Substitutions in a minibinder against a bacterial 4Fe-4S ferredoxin-type protein

The target is a bacterial 4Fe-4S ferredoxin-type domain-containing protein.

Target sequence: MTLPEGEVEVAEGKAFRIEIRRDRCKACEICVEFCPKNVFEPDELGRPIPKRVDDCIGCGTCELRCPDFAIEIKSKECHDVD

Starting sequence of the 79-residue minibinder: SNDRMIKLIDKTLDKLFEIVEEEGKGERAAEIKEKGSRNIAFNKDELKDLKKTATPKQKKKIDRLLKKADKIEAKVDAL

Here is the predicted structure of the unmutated complex.
């Protein structure tokens, strides 16, 4: 069982972690409609459910496009620090 | 498709304008200014890219959206 707090939903895949602030999300469905890999499906209220986290390519467009800034994408891949 | 992308960008700009008006003078003002500016720049770049393959009707919509984005950008810059 994942660890959803009441206002933050977390979906963790092998390459990326998706965090959704439900207290900010106004269910506009932009992230659902725009994701090129169809990672999200809308719930009954239109809020994103990250059903296919492992299909995420880390493009960050859902994070960038969300007008309420409710979504964060965190990469598990190495962003090397030299 | 271009039409779907144009529709999504139009919706994004409308929603961004709403949050700037509703919350731009509150505690999220700095966040909205920073992230809103990036959102607008990204959408403007996408509109310009879409224009390369756009039909004449789509180009007209894109030009209208670019003007809309400039207006919202001015409001975000004023935060």
């Amino acid at each position: 069982m994942t660890l959803p707090e009441g206002e933050v939903e977390v979906a963790e895949g092998k390459a990326f972690r998706i965090e959704i602030r439900r207290d900010r999300c106004k269910a506009c469905e932009i992230c659902v409609e725009f994701c090129p890999k169809n990672v999200f499906e809308p719930d009954e209220l239109g809020r994103p459910i990250p059903k296919r986290v492992d299909d995420c390519i880390g493009c960050g467009t859902c994070e960038l496009r969300c007008p309420d800034f409710a979504i964060e994408i965190k990469s598990k891949e190495c962003h090397d620090v030299d | 498709s271009n039409d779907r992308m144009i529709k999504l960008i139009d919706k994004t700009l409308d929603k961004l304008f709403e949050i700037v008006e509703e919350e731009g003078k509150g505690e999220r003002a700095a966040e909205i200014k920073e992230k809103g500016s990036r959102n607008i720049a990204f959408n403007k770049d996408e509109l310009k890219d879409l224009k390369k393959t756009a039909t004449p009707k789509q180009k007209k919509k894109i030009d209208r959206l670019l003007k809309k984005a400039d207006k919202i950008e001015a409001k975000v810059d004023a935060l």

All structures and binding outcomes described here are computational predictions, and none is an experimental measurement.

1. The first mutant carries K15->Y in helix 1 of the starting design, where the binder's lysine lies against C28 and P67, both in loops of the target. It is predicted to bind more tightly than the start and becomes the current lead. Y15 keeps both contacts and also reaches target K26. The likely reason for the gain is that a broad aromatic ring covers more of this loop surface than a thin, flexible lysine, and removing a positive charge near K26 may help as well.

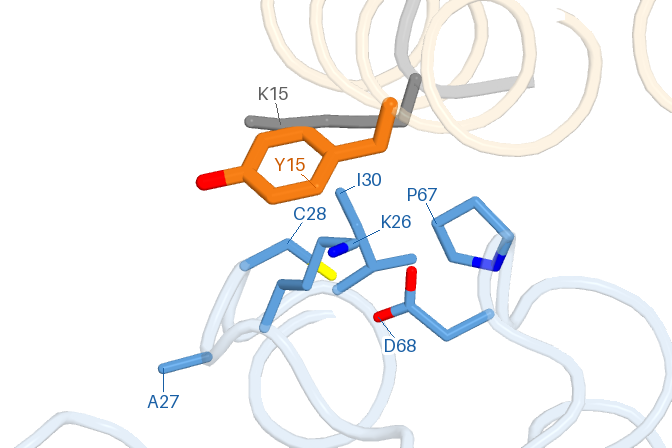
Binder substitution K15->Y, with the old side chain in gray, the new one in orange and target residues, including K26, C28 and P67, in blue. Throughout, dashed lines are the polar contacts of just the one model drawn; the text goes by what most predictions agree on, which may be fewer bonds.

2. One turn further along helix 1, I19->D replaces an isoleucine that contacts target K26 and D68. The mutant ranks about level with the current lead and is not retained. D19 loses the isoleucine's packing and brings a negative charge close to that of D68. Both changes would ordinarily be unfavorable, so the contacts do not explain why the aspartate is tolerated.

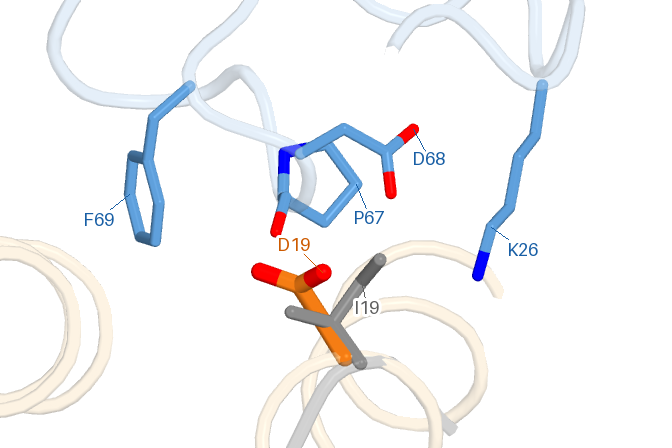
Binder substitution I19->D, shown with target K26, P67, D68 and F69.

3. In helix 2 of the binder, E46 forms a salt bridge with R65, a helical residue of the target. The substitution E46->M gives a poorer predicted binder, and the glutamate stays. Methionine still lies against R65 but cannot pair with its charge, which suggests that nonpolar contact with this arginine is an inadequate replacement for the salt bridge.

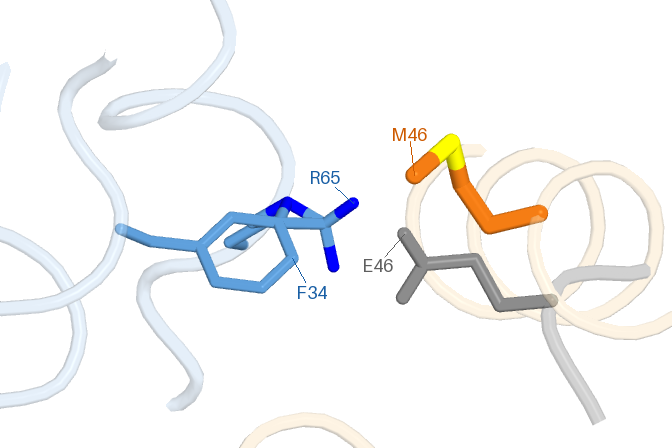
Binder substitution E46->M, shown with target F34 and R65.

4. T12->W puts a large aromatic residue in helix 1, where the threonine only grazes target I30, R65 and P67. This mutant ranks worse than the current lead and is set aside. The tryptophan makes fuller contact with the same residues, but binder N39 loses its hydrogen bond to the backbone of target R65 while gaining a side contact with L64. The bulky ring may disturb the fit of the neighboring helix at a cost greater than the value of the added surface.

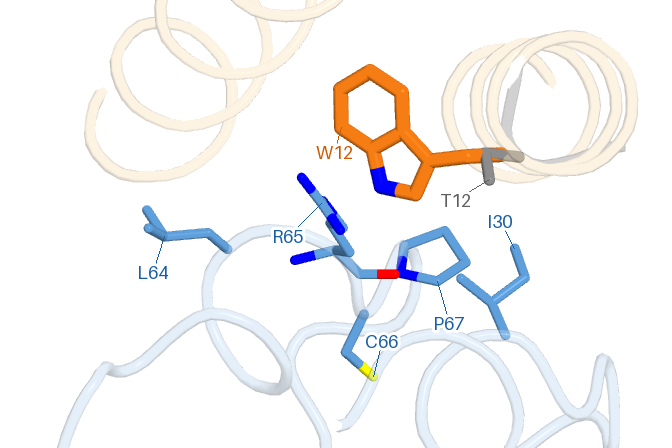
Binder substitution T12->W among target residues including I30, R65 and P67.

5. Binder R28, in helix 2, hydrogen-bonds to the backbone of target D68 and rests against target R24 despite their shared positive charge. With R28->L, predicted binding is essentially unchanged, and the current lead stands. The leucine makes no hydrogen bond and scarcely reaches R24, while binder K35 now sits close to that arginine. Any relief from repulsion may thus be cancelled by the lost contacts and the approach of another positive side chain.

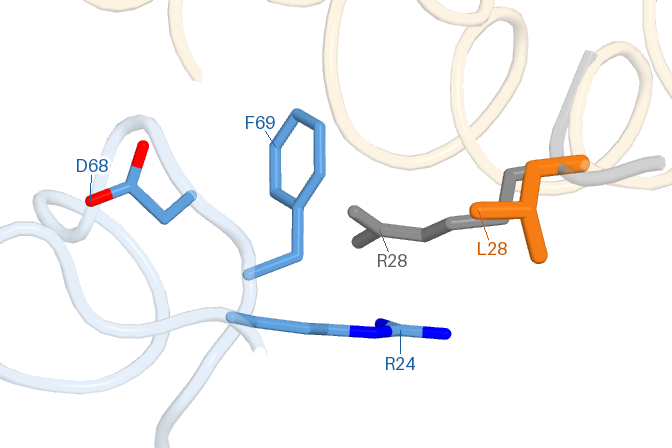
Binder substitution R28->L, shown with target R24, D68 and F69.

6. L8->R alters a helix 1 leucine that sits against E33 and F34 in a helix of the target. The mutant is predicted to bind more weakly, so L8 is kept. The arginine cannot be placed reliably, and its contacts are therefore unknown. Although it might in principle pair with E33, a plausible reading is that the ring of F34 is better served by a compact hydrophobic neighbor than by a long, charged one.

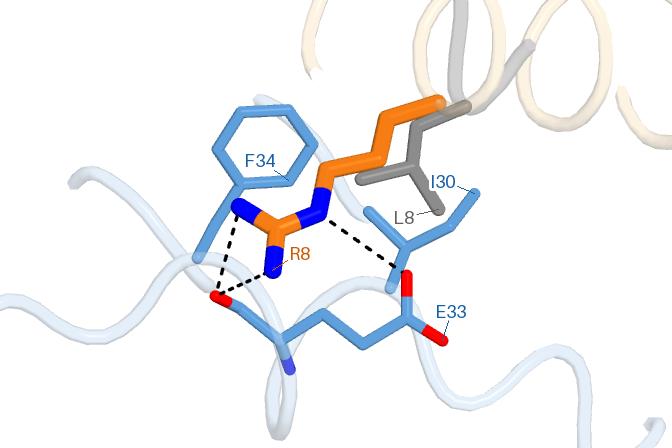
Binder substitution L8->R, shown with target I30, E33 and F34.

7. The binder's N39, in helix 2, hydrogen-bonds to the target backbone at L64 and R65, and N39->L exchanges it for a nonpolar residue of similar size. The result is a better predicted binder, which becomes the current lead and carries both Y15 and L39. The leucine settles against target R65 and P67, and binder R38 gains a contact with target L64. An amide must shed water to form hydrogen bonds at an interface, so their net value can be small. Burying a leucine beside the proline ring probably returns more.

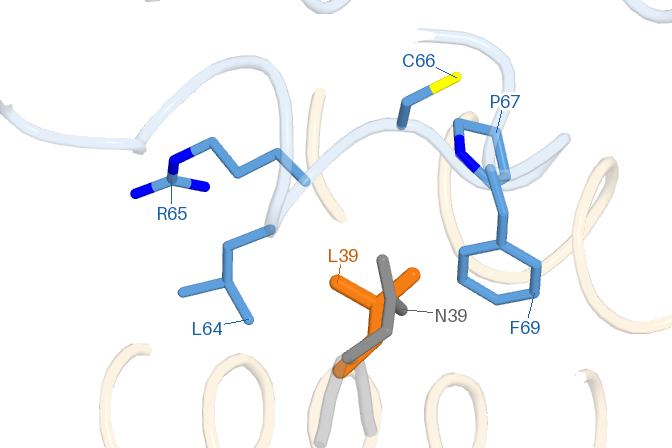
Binder substitution N39->L among target residues including L64, R65, P67 and F69.

8. E18->D shortens an acidic side chain in helix 1 that has only marginal contact with target K26. The mutant ranks about the same as the current lead and is not carried forward. D18 is just as loosely associated with K26, consistent with a peripheral position where the length of the acid matters little.

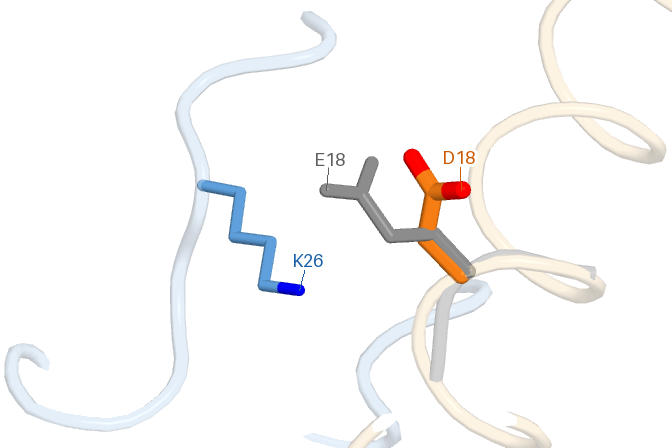
Binder substitution E18->D, shown with target K26.

9. R38->K keeps the positive charge of a helix 2 residue that, in the current lead, leans on target L64. Predicted binding is neither appreciably tighter nor weaker, and R38 remains. The lysine has no consistent contact with the target. The contact between R38 and L64 therefore seems to contribute little, even though it appeared alongside the gain from N39->L.

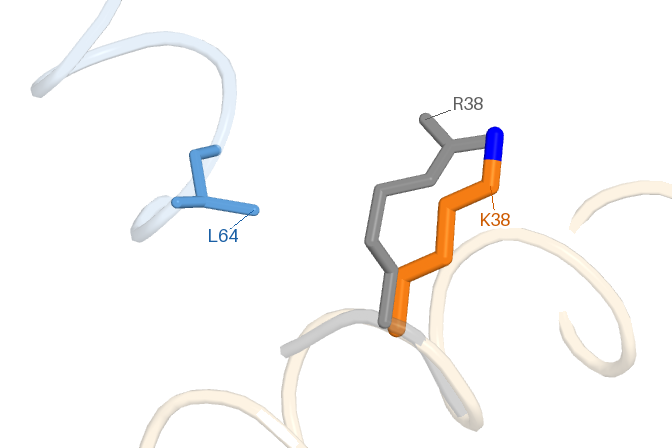
Binder substitution R38->K, shown with target L64.

10. Also in helix 2, N43->Q lengthens an amide side chain that just brushes target R65. The mutant is a comparable predicted binder, leaving the current lead in place. Glutamine engages R65 no more closely, and binder L39 loses its contact with target P67. The extra reach apparently offers nothing here, and the change at L39 is not reflected in the ranking.

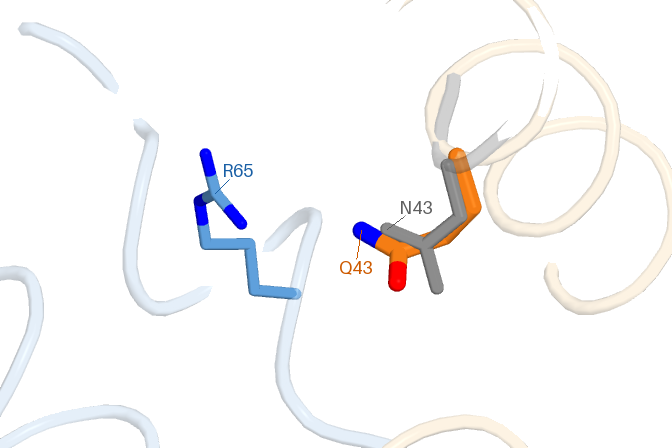
Binder substitution N43->Q, shown with target R65.

11. Binder E22, in helix 1, is paired with target K26 in a salt bridge. E22->D leaves the ranking much as it was and is not adopted. The shorter aspartate forms the same bridge, presumably because a flexible lysine on a loop can accommodate either acid. Since both residues are negative, this mutant does not test how much the charge itself is worth.

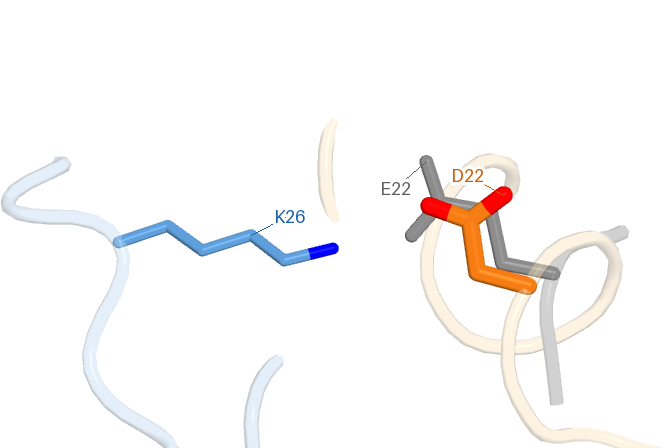
Binder substitution E22->D, shown with target K26.

12. K11->Y replaces a helix 1 lysine that hydrogen-bonds to the backbone of target C28 and lies along C28 and I30. The mutant ranks far worse than the current lead and is discarded. The tyrosine finds no stable contact with the target, and binder R38 also parts from target L64. Lysine probably suits this site because its slender chain can pass over I30 and deliver an amine to the backbone, a geometry that a rigid ring does not reproduce. The same exchange thus has opposite effects at binder positions 11 and 15, only a helical turn apart.

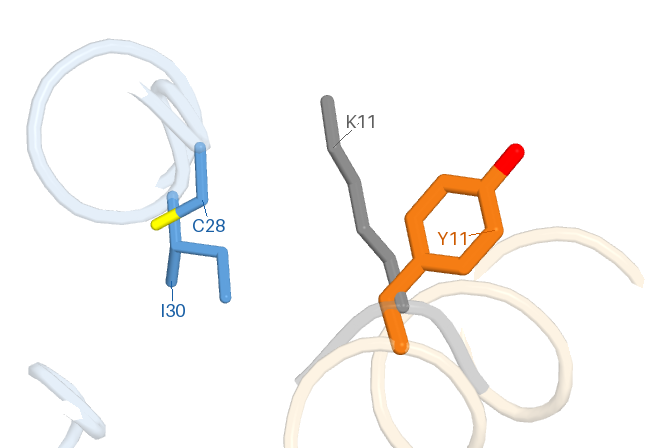
Binder substitution K11->Y, shown with target C28 and I30.

13. In helix 2, E31->H changes the glutamate that forms a salt bridge with target R24. This mutant is predicted to bind far more weakly, and E31 is retained. The position of the histidine is too uncertain for contacts to be assigned. Histidine is mostly uncharged at neutral pH, so the likely cause is the loss of a negative partner for R24, in a region where the binder already presents the positive R28 and K35.

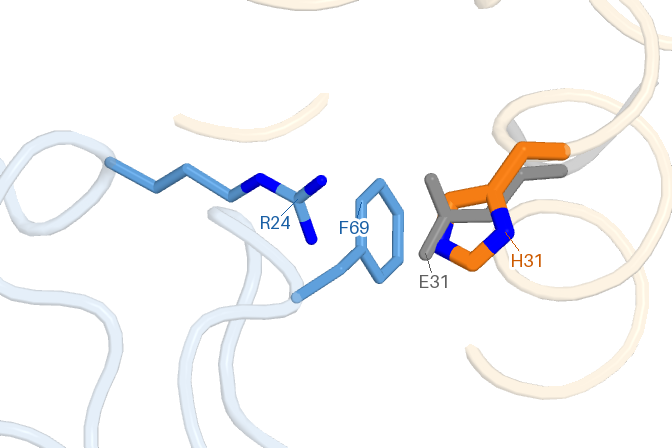
Binder substitution E31->H, shown with target R24 and F69.

14. I19->V trims one carbon from the helix 1 isoleucine, which in the current lead makes only glancing contact with target K26, P67 and D68. The mutant ranks better and takes over as the current lead, adding V19 to Y15 and L39. Valine rests directly against D68. A smaller, uncharged side chain may seat more neatly on this loop, whereas the similarly small aspartate of mutant 2 brought a like charge toward D68 and gave no gain. The change in contacts is modest, however, so this explanation is tentative.

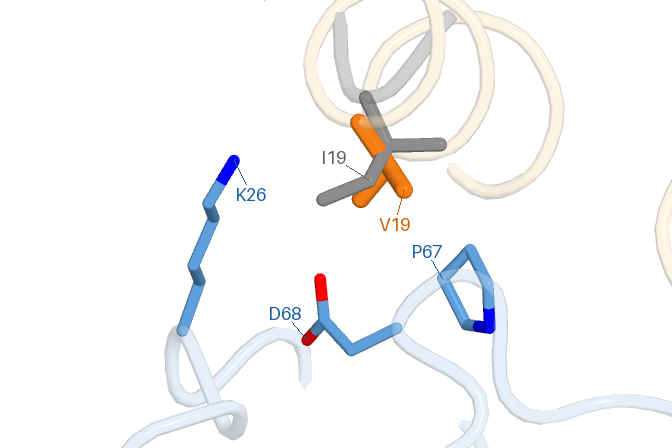
Binder substitution I19->V, shown with target K26, P67 and D68.

15. E46->R reverses the charge of the helix 2 glutamate that pairs with target R65. The outcome is a far poorer predicted binder, and the substitution is dropped. No dependable placement emerges for R46. On chemical grounds, it would remove the salt bridge and could also repel the target's arginine.

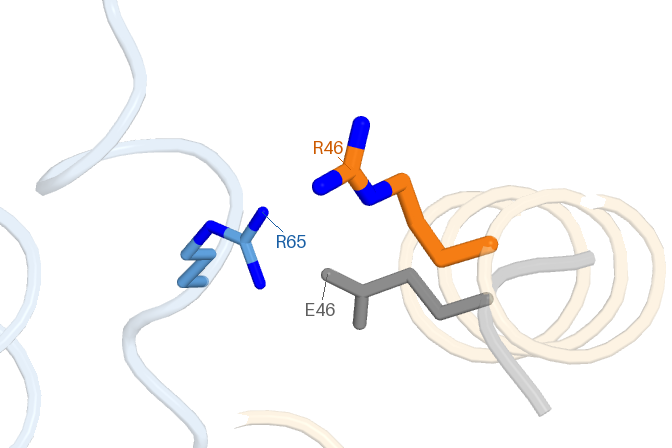
Binder substitution E46->R, shown with target R65.

16. E46->M, the substitution of mutant 3, is now made in the current lead, where binder E46 still bridges to target R65. Here the mutant ranks far worse, and the current lead is unchanged. Methionine again lies alongside R65, and binder T12 gains a contact with target I30, but neither appears to compensate for the missing charge pair. The contacts do not reveal why the penalty is larger in this background.

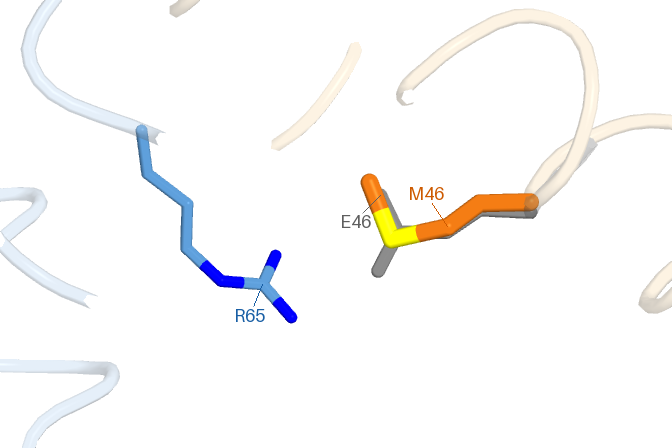
Binder substitution E46->M, shown with target R65.

17. E46->Y places an aromatic residue at the same binder position, in exchange for the acidic partner of target R65. The mutant is predicted to bind far more weakly than the current lead and is not kept. Tyrosine can stack with arginine, but here it only skims R65. With methionine, arginine and tyrosine all unfavorable, the simplest inference is that this position depends on its negative charge.

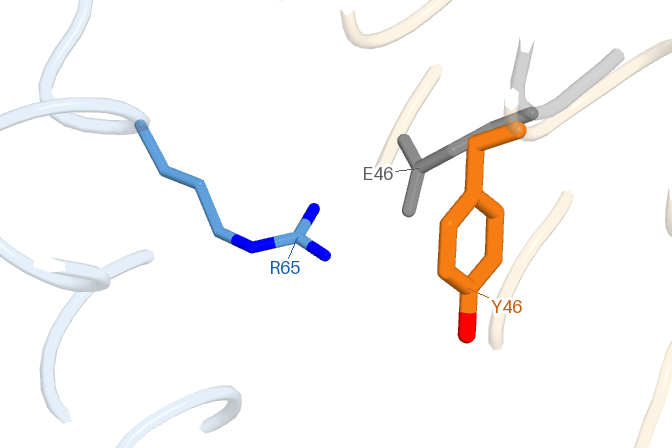
Binder substitution E46->Y, shown with target R65.

18. E31->K reverses the charge of the helix 2 residue that is salt-bridged to target R24. The mutant is a poorer predicted binder, so the glutamate is preserved. K31 puts a positive charge near R24 where there had been a negative one. Loss of the salt bridge is the probable cause common to this mutant and E31->H. The contacts do not explain why lysine costs less than histidine, although the two are compared with different leads.

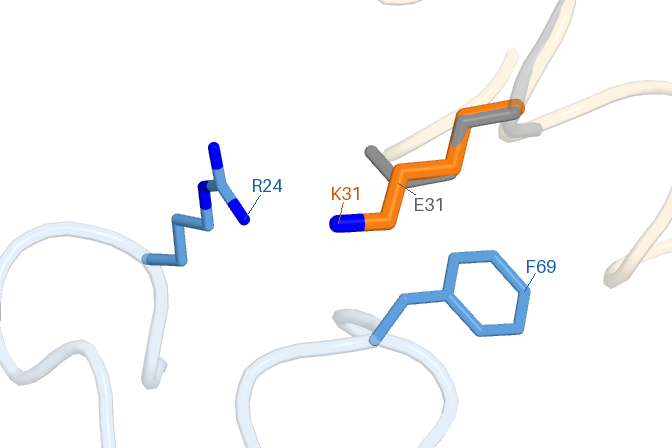
Binder substitution E31->K, shown with target R24 and F69.

The best design overall is mutant 14, which combines K15->Y, I19->V and N39->L. It ranks far better than the starting design, and its interface is predicted with confidence.

Final sequence: SNDRMIKLIDKTLDYLFEVVEEEGKGERAAEIKEKGSRLIAFNKDELKDLKKTATPKQKKKIDRLLKKADKIEAKVDAL

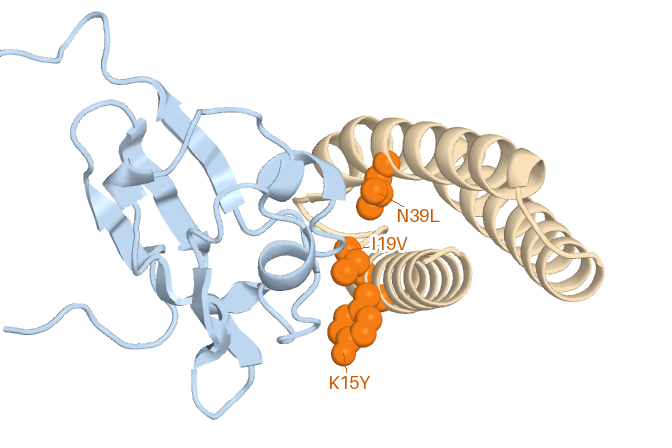
The whole final complex, with the target in pale blue, the binder in pale orange and the side chains that differ from the start as orange spheres.

Against this target, the predictions favor a binder whose two contacting helices cover the loop surface around target C28, P67 and F69 with well-fitted, largely nonpolar side chains. The preferred residues are an aromatic Y15 across target K26, C28 and P67, a small V19 against D68, and a hydrophobic L39, which in the final model meets R65, P67 and F69. On helix 1, the predictions also favor keeping L8 beside target I30, E33 and F34, and K11 within hydrogen-bonding reach of the C28 backbone. On helix 2, they favor acids opposite the target's arginines, with E31 facing R24 and E46 facing R65, and every replacement tried at these positions ranks worse or far worse.

Binder positions 18, 22, 38 and 43 accept conservative substitutions, and position 28 accepts leucine, with little predicted effect. Binder R4, M5, L16, K35 and F42 also contact the target, but their importance is untested. The changes to avoid, according to the predictions, are removing or reversing the negative charge at 31 or 46, putting arginine at 8, and introducing a bulky ring at 11 or 12, even where, as at 12, the ring adds contact with the target.